Edits to an antibody Fv modelled against a Parabacteroides nucleotidyltransferase family protein

Target, a Parabacteroides nucleotidyltransferase family protein (possibly one domain of it): MYIQQAIRKDVNRFTTICREHGIKTLYAFGSSVTDQFNPETSDIDLLVEMEDMEPMERGEKLLSLWDKLEAFFHRKVDLLTQKATTNPFLLQSINVTKLLLYDNQRKKVLI

Starting Fv, numbered sequentially along each chain: VH: DVQLQESGPSLVKPSQTLSLTCSVTGDSFSSIYWSWIRKFPGNRLEYMGYVFDDEFTSYNPSLKSRISITRDTSKNQYYLDLNSVTTEDTATYYCANSSGYYWGQGTLVTVSA VL: DIVLTQSPATLSVTPGNSVSLSCRASQSIESFLHWYQQKSHESPRLLIKYASNLLSGIPSRFRGRGRGTRFRLSINSVETEDFGMYFCQQGLRRLRTFGGGTKLEIK

This is the structural model for those sequences.
């Protein structure tokens, strides 16, 4: 799976990005976790849950996180939170396909 | 993909409130934050502010609390209110997603007596 | 505030020739520099993110480079569709700022 291979190439950098931005969990979903992913043209779809923090800090970290993830993957990233995801069909699609990439409590990096 | 369209008055008198709407359409519209940007005569671009998915707002300090950015997720709309305008607020106003991939077409607002 | 200074303000070029546009930051912005193109009566179009990352659908004749405080946008063999305004924009600080622009025009 492309996204797992991209992370494996630089696991330390990916983990540092997640830790520095106060991420509780990060999932990939949609076409990003399927065989339909095109390495030349496809976007990466990510769902993030942030740790509790002050709204200004949260905003600054979300801005920075989005940019850092696009720099890491060298492609467009569509970054969502549960609050930003109000479409029930999108929520169902996420839940069916989602793949855990990072969990702060488990210190788990994707294999 | 996402499409953005600004709407509102093209002429506003000094001291009044400039009010604009950004309507967002497209498949799978979801975003953590949205922004308003303006382009002055002479081609200077300025970020005005952001509204986030938790309704937190972050504004350019130069606008000194004259600005309000709000949203209505049931309508997929974002709003800009700029109070107490002067002729120096004459500009083309854009809404955009904060990652910079999607911009509206822009709407020219002239502030004139 | 981070100030971005673009030079030259205007660049006249004959199609087929190559050009380079400069953007200088008042303090280090690492690689968080983005390039936009804006043609008359159009919205800004994102060309390059993170100094050198060419977006999908942008012609390979566009190339960005730089880090820290000095950045350049190069266009190899300029085509007639490339004329217009070019802006750099820093993405390091929450208050994002733009350079003053370079106008690319036909010689």
């Amino acid at each position: 799976m492309y996204i797992q291979q991209a992370i494996r190439k630089d696991v330390n950098r990916f983990t540092t990005i997640c830790r520095e931005h106060g991420i509780k969990t990060l999932y990939a979903f949609g076409s990003s976790v399927t065989d339909q992913f095109n390495p030349e043209t496809s976007d990466i779809d990510l769902l993030v849950e942030m740790e509790d923090m002050e709204p200004m800090e949260r905003g600054e970290k979300l801005l920075s996180l989005w940019d850092k993830l696009e720099a890491f993957f060298h492609r467009k990233v569509d970054l969502l939170t549960q609050k930003a995801t109000t479409n029930p069909f999108l929520l169902q699609s996420i839940n069916v396909t989602k793949l855990l990439l990072y969990d702060n409590q488990r210190k788990k990096v994707l294999i | 993909d996402v499409q953005l369209q600004e709407s509102g008055p093209s002429l506003v008198k000094p001291s009044q409130t400039l009010s604009l709407t950004c309507s967002v359409t497209g498949d799978s519209f979801s975003s953590i934050y949205w922004s308003w940007i303006r382009k002055f005569p002479g081609n200077r671009l300025e970020y005005m502010g952001y509204v986030f998915d938790d309704e937190f707002t972050s504004y350019n300090p130069s606008l000194k609390s004259r600005i309000s950015i709000t949203r209505d997720t049931s309508k997929n709309q974002y709003y800009l209110d700029l109070n107490s305008v002067t002729t120096e607020d004459t500009a083309t106003y854009y809404c955009a997603n904060s990652s910079g991939y999607y911009w509206g077409q822009g709407t020219l607002v002239t502030v004139s007596a | 505030d981070i100030v971005l200074t673009q030079s030259p303000a205007t660049l006249s070029v004959t199609p087929g020739n190559s050009v380079s546009l400069s953007c200088r930051a008042s303090q280090s912005i690492e690689s968080f520099l983005h390039w936009y193109q804006q043609k008359s009566h159009e919205s800004p179009r994102l060309l390059i993110k993170y100094a050198s990352n060419l977006l999908s659908g942008i012609p390979s004749r566009f190339r960005g480079r730089g880090r820290g405080t000095r950045f350049r946008l190069s266009i190899n063999s300029v085509e007639t569709e490339d004329f217009g305004m070019y802006f750099c924009q820093q993405g390091l600080r929450r208050l994002r700022t733009f350079g003053g622009g370079t106008k690319l025009e036909i010689k």

All structures and outcomes here come from computational prediction, and none was measured in a laboratory.

The first mutant changes heavy S to T at position 30, in CDR-H1, and predicted affinity is essentially unchanged. Serine hydrogen-bonds to the backbone of target A84, whereas threonine only rests against that residue, so the bond appears dispensable. The starting design remains the template, meaning the best design so far.

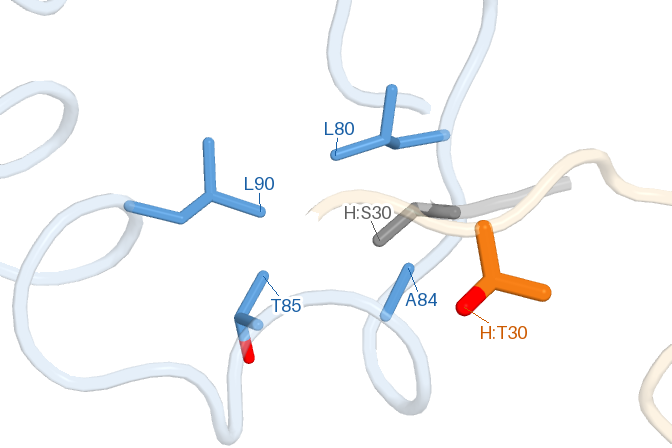
Heavy S30T near target A84, with the old side chain gray, the new one orange and target residues blue, as in all close-ups. Each close-up shows one of several predicted models, with close polar atoms joined by dashes; the text follows the consensus of the predictions, so the two can differ.

The next mutant combines heavy I to V at position 32 (CDR-H1) with heavy Y to N at position 101 (CDR-H3), and is far inferior by the score. In the template, heavy I32 lies against target L62, L79, L80 and T81, while heavy Y101 hydrogen-bonds to target E70 and contacts K76. The mutant cannot be docked reliably, and neither smaller side chain can be blamed individually.

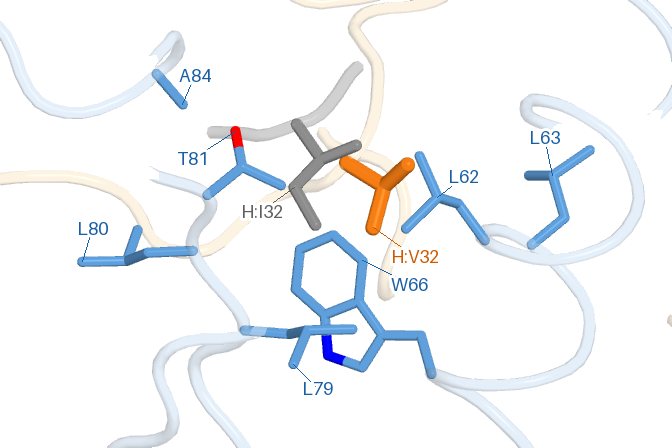
Heavy I32V, overlaid on the template's pose, near target L62, L79, L80 and T81.

Changing heavy Y to E at position 102, in CDR-H3, is predicted to weaken binding. Tyrosine lies along target K76 and hydrogen-bonds to it, and glutamate forms a salt bridge instead. The charges are complementary, so the contacts do not readily explain the decline.

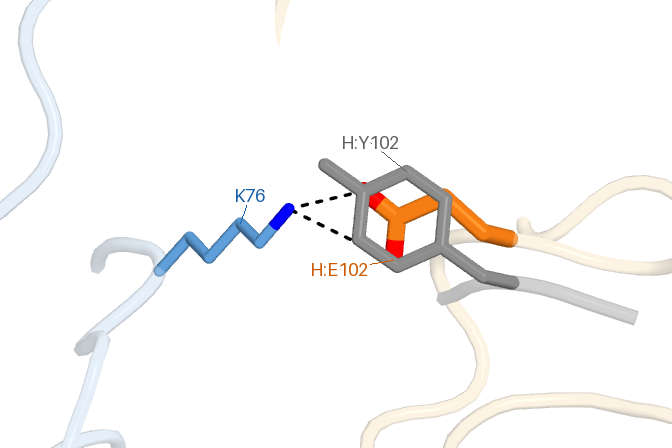
Heavy Y102E beside target K76.

With heavy F to Y at position 52, in CDR-H2, predicted affinity decreases sharply. Phenylalanine sits against G59 and L63 on a target helix, but the mutant has no dependable binding pose. The only addition is a hydroxyl, which may lack room or a polar partner on this nonpolar surface.

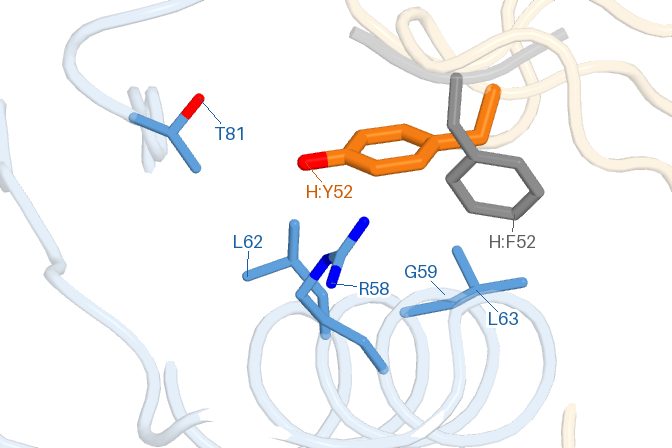
Heavy F52Y near target G59, L62 and L63.

Replacing heavy F with W at position 52 makes the modelled interaction weaker. Tryptophan keeps target L63 and trades G59 for L62, while heavy D53 and D54 lose close contact with target K83 and R58, respectively. The larger ring probably disturbs its neighbours in the loop.

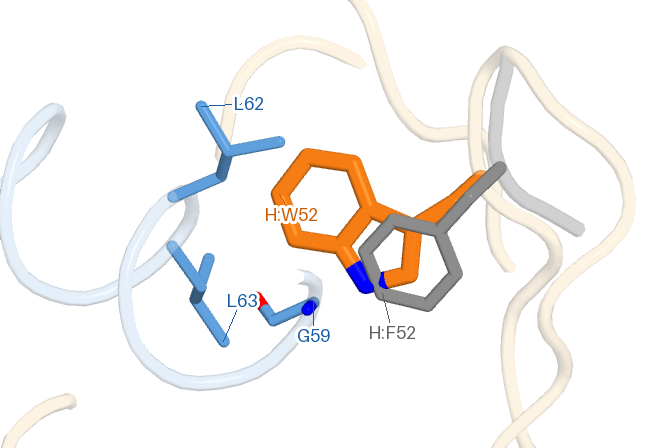
Heavy F52W with target G59, L62 and L63.

In CDR-L2, the edit of light N to W at position 53 is predicted to strengthen binding. Asparagine only grazes target E70 and H74, whereas tryptophan lies against both. Its broad ring plausibly covers surface that the short amide leaves unused. This mutant becomes the template.

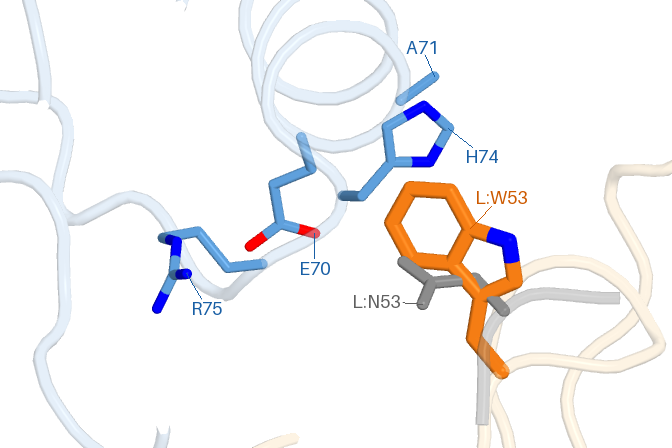
Light N53W near target E70, H74 and R75.

Heavy F to Y at position 56 (CDR-H2) comes together with light G to S at position 91 (CDR-L3), and the pair is predicted to stabilize the complex. Tyrosine retains the ring's contacts with target P55 and M56. Serine adds a hydrogen bond to target D67, which glycine hardly reaches, though light W53 loses contact with target E70. The new bond is a plausible contributor, but the edits are not tested separately. Both are carried forward.

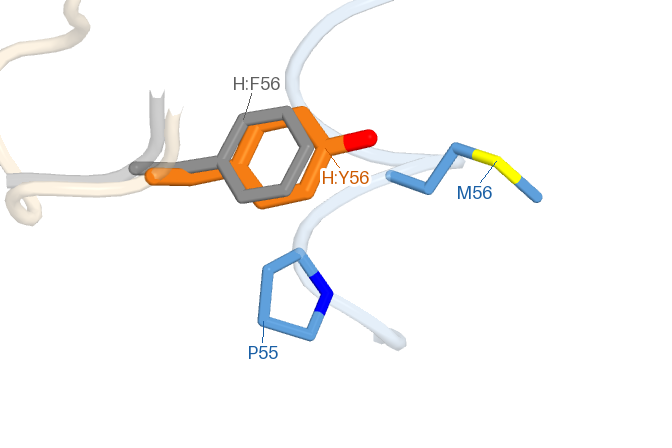
Heavy F56Y against target P55 and M56.

When heavy I is changed to G at position 32, the modelled interaction gets much weaker. Isoleucine's contacts with target L62, L79, L80 and T81 give way to faint ones with W66 and L79. The Fv shifts, and heavy D53 loses its salt bridge with target R58. The branched hydrocarbon side chain seems to seat the antibody on this hydrophobic patch.

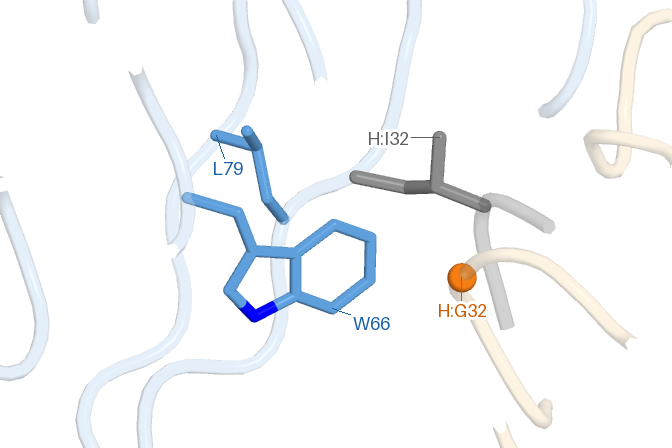
Heavy I32G near target W66 and L79, with the template overlaid on the mutant's pose.

A mutant with heavy S to W at position 28 (CDR-H1) and light K to N at position 49 (framework) is predicted to weaken binding greatly. Tryptophan settles against target L90, which serine only brushes. Asparagine, shorter and uncharged, cannot keep lysine's salt bridge with target E70. That loss is a likely cost, although the bulky tryptophan could also contribute.

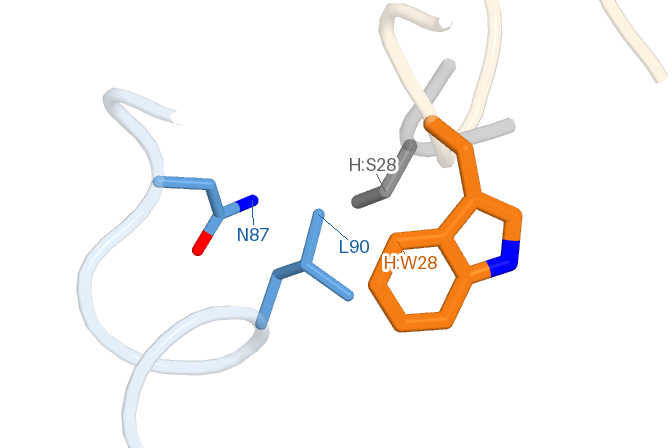
Heavy S28W near target N87 and L90.

Two CDR-H2 edits, heavy F to I at position 52 and heavy D to F at position 54, are predicted to destabilize the complex severely. Isoleucine keeps target G59 and L63 and adds L62. The new phenylalanine lies against target K83 and A84, and aspartate's salt bridge with target R58 is gone. Heavy I32 also loses target L79 and T81. New nonpolar contacts apparently do not offset these losses, but each edit's share is unknown.

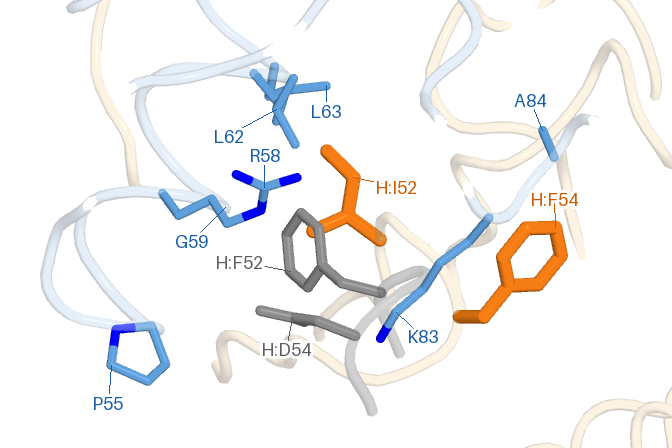
Heavy F52I and D54F among target R58, G59, L62, L63, K83 and A84.

Predicted affinity decreases with heavy Y to V at position 56. Tyrosine spans target P55 and M56, while valine reaches only P55, and light R94 and R96 both lose contact with target L63. An aromatic ring, whether phenylalanine or tyrosine, probably covers this part of the helix better.

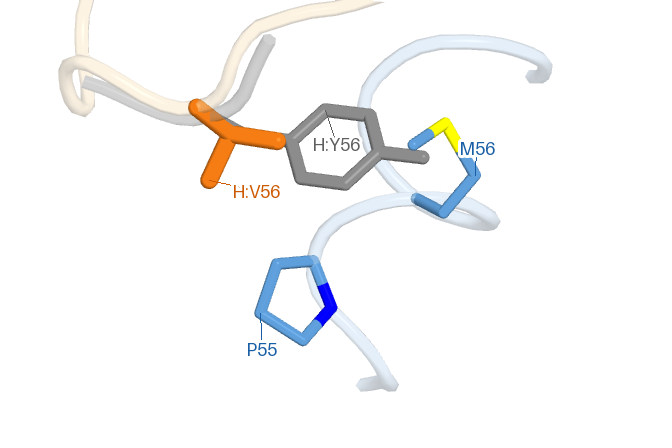
Heavy Y56V beside target P55 and M56.

The mutant with heavy S to G at position 31, in CDR-H1, is inferior by the score. Serine has only marginal contact with target W66 and A84, and glycine keeps just the latter. Light R96 also loses target L63. These small differences explain little, although glycine may make the loop more flexible.

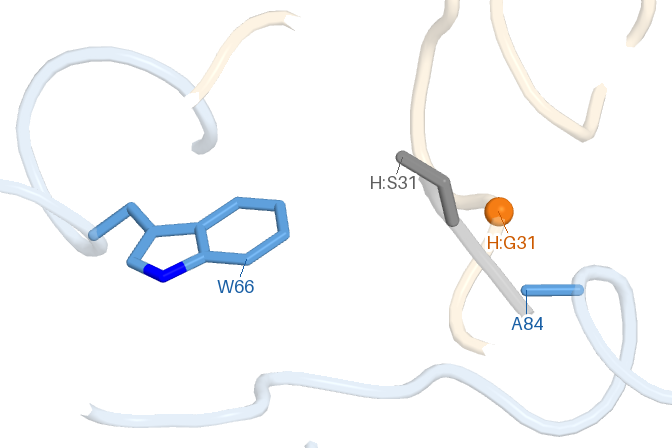
Heavy S31G near target W66 and A84.

Combining heavy Y to M at position 33 (CDR-H1) with heavy D to N at position 53 (CDR-H2) makes the modelled interaction far weaker. Methionine keeps target L63 but loses tyrosine's contact with W66. Asparagine retains only target A84, giving up aspartate's salt bridge with R58, hydrogen bond to T81 and contact with K83. The pose also moves. Losing either the ring or the charge could be responsible.

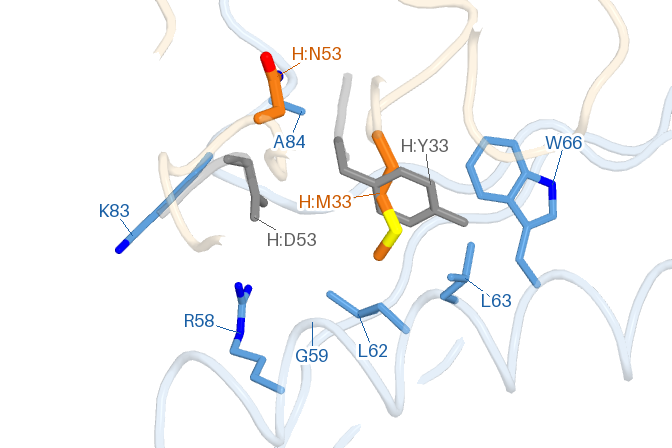
Heavy Y33M and D53N near target R58, L63, W66, K83 and A84.

Changing heavy S to Y at position 30 leaves predicted binding about the same, and the template is kept. Tyrosine gives up the hydrogen bond to the backbone of target A84 and reaches N87 and L90 instead. Taken with the threonine mutant, this suggests a position tolerant of quite different sizes.

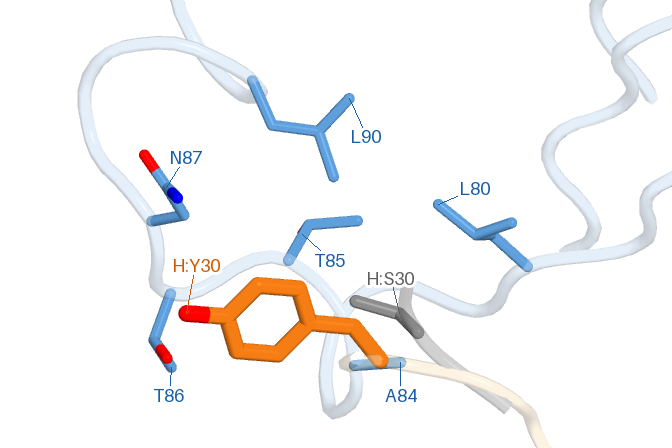
Heavy S30Y near target A84, N87 and L90.

The edit of heavy Y to G at position 101 lowers predicted affinity steeply. Tyrosine hydrogen-bonds to target E70 and lies against both E70 and K76, whereas glycine makes no lasting contact. Tyrosine probably suits the site because it offers a polar group to the carboxylate and a flat face to the side chains' hydrocarbon portions.

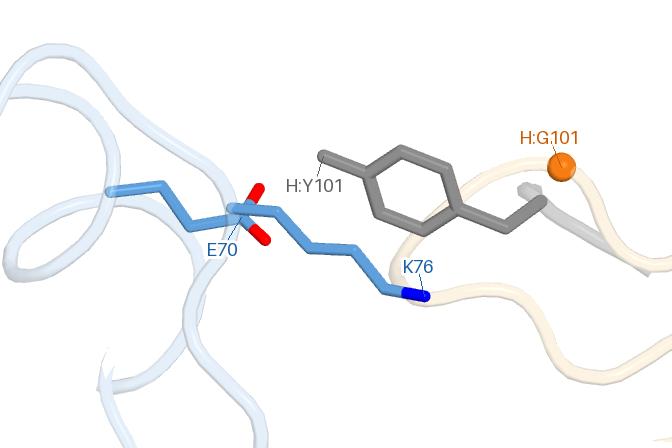
Heavy Y101G with target E70 and K76.

Heavy Y to F at position 33, paired with light W to E at position 53, is predicted to destabilize the complex markedly. Phenylalanine keeps target L63 and W66 and adds L62. Glutamate hydrogen-bonds to target H74 but loses the contact that tryptophan makes with R75 in this template. It also brings negative charge near target E70, which may be unfavorable, though the missing tyrosine hydroxyl could matter too.

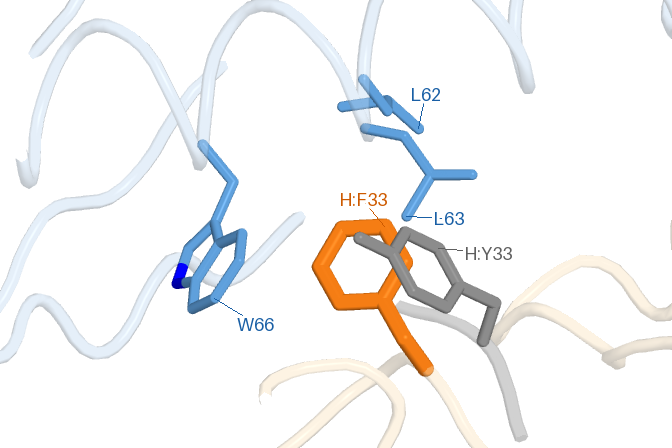
Heavy Y33F against target L62, L63 and W66.

With heavy S to Q at position 99, in CDR-H3, the modelled interaction gets stronger. In the template, serine scarcely reaches target W66. Glutamine lies against that ring and hydrogen-bonds to target D67, while light R94 loses contact with target L63. The longer side chain seems to suit both the aromatic surface and the acid beside it. This mutant becomes the template.

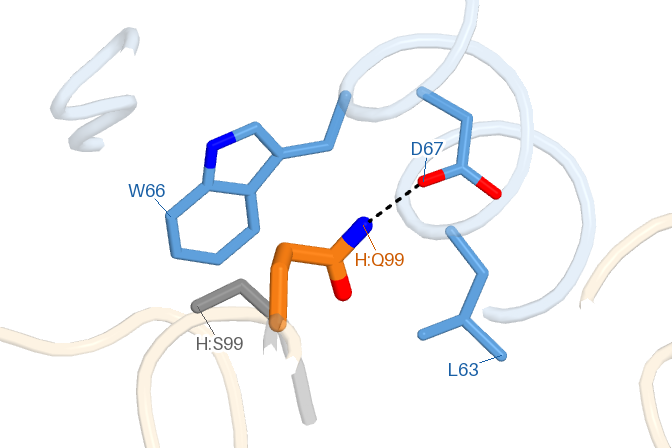
Heavy S99Q near target L63, W66 and D67.

Changing heavy Y to D at position 102 has no clear effect on predicted affinity, and the edit is not kept. Tyrosine's hydrogen bond to target K76 disappears, and aspartate forms no persistent contact. The bond therefore seems unnecessary here, and why glutamate fares worse, on an earlier template, remains unclear.

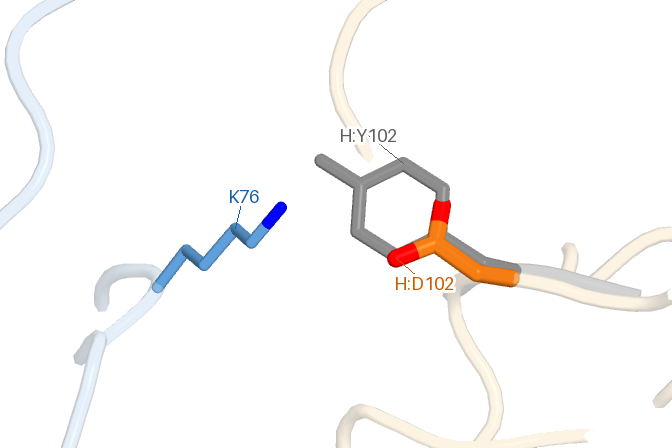
Heavy Y102D beside target K76.

The best design carries four edits: heavy F to Y at position 56, heavy S to Q at position 99, light N to W at position 53 and light G to S at position 91. Its interface is modelled with confidence, and it is predicted to bind much more strongly than the starting Fv.

Final Fv: VH: DVQLQESGPSLVKPSQTLSLTCSVTGDSFSSIYWSWIRKFPGNRLEYMGYVFDDEYTSYNPSLKSRISITRDTSKNQYYLDLNSVTTEDTATYYCANSQGYYWGQGTLVTVSA VL: DIVLTQSPATLSVTPGNSVSLSCRASQSIESFLHWYQQKSHESPRLLIKYASWLLSGIPSRFRGRGRGTRFRLSINSVETEDFGMYFCQQSLRRLRTFGGGTKLEIK

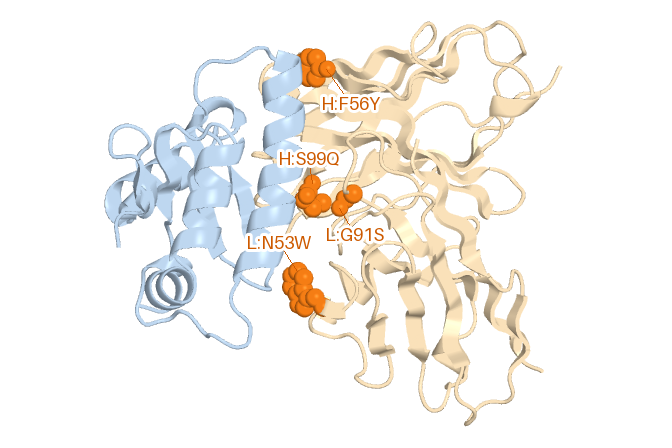
The whole final complex, with the target pale blue, the binder pale orange and side chains that differ from the start as orange spheres.

Against this target, the predictions favor a closely fitted hydrophobic center. Heavy position 32 calls for a branched nonpolar side chain against target L62, L79 and L80, and heavy 52 for phenylalanine against target G59 and L63. Aromatic rings are preferred at heavy 56 over target P55 and M56, at heavy 101 against target E70 and K76, and at light 53 against target H74 and R75.

Around this center, the favored designs match the target's charges. Heavy D53 and D54 pair with target R58, and light K49, R94 and R96 pair with target E70, E60 and D67, respectively. Heavy Q99 and light S91 add hydrogen bonds to target D67, and heavy Y33 covers target L63 and W66. Of these residues, only heavy Q99 is supported by an isolated edit.

The predictions disfavor glycine at heavy 31, 32 and 101, tyrosine or tryptophan at heavy 52, valine at heavy 56 and glutamate at heavy 102. Removing the salt bridges to target R58 or E70 also looks risky, although that evidence comes from paired edits. Heavy 30 tolerates substitution without predicted gain.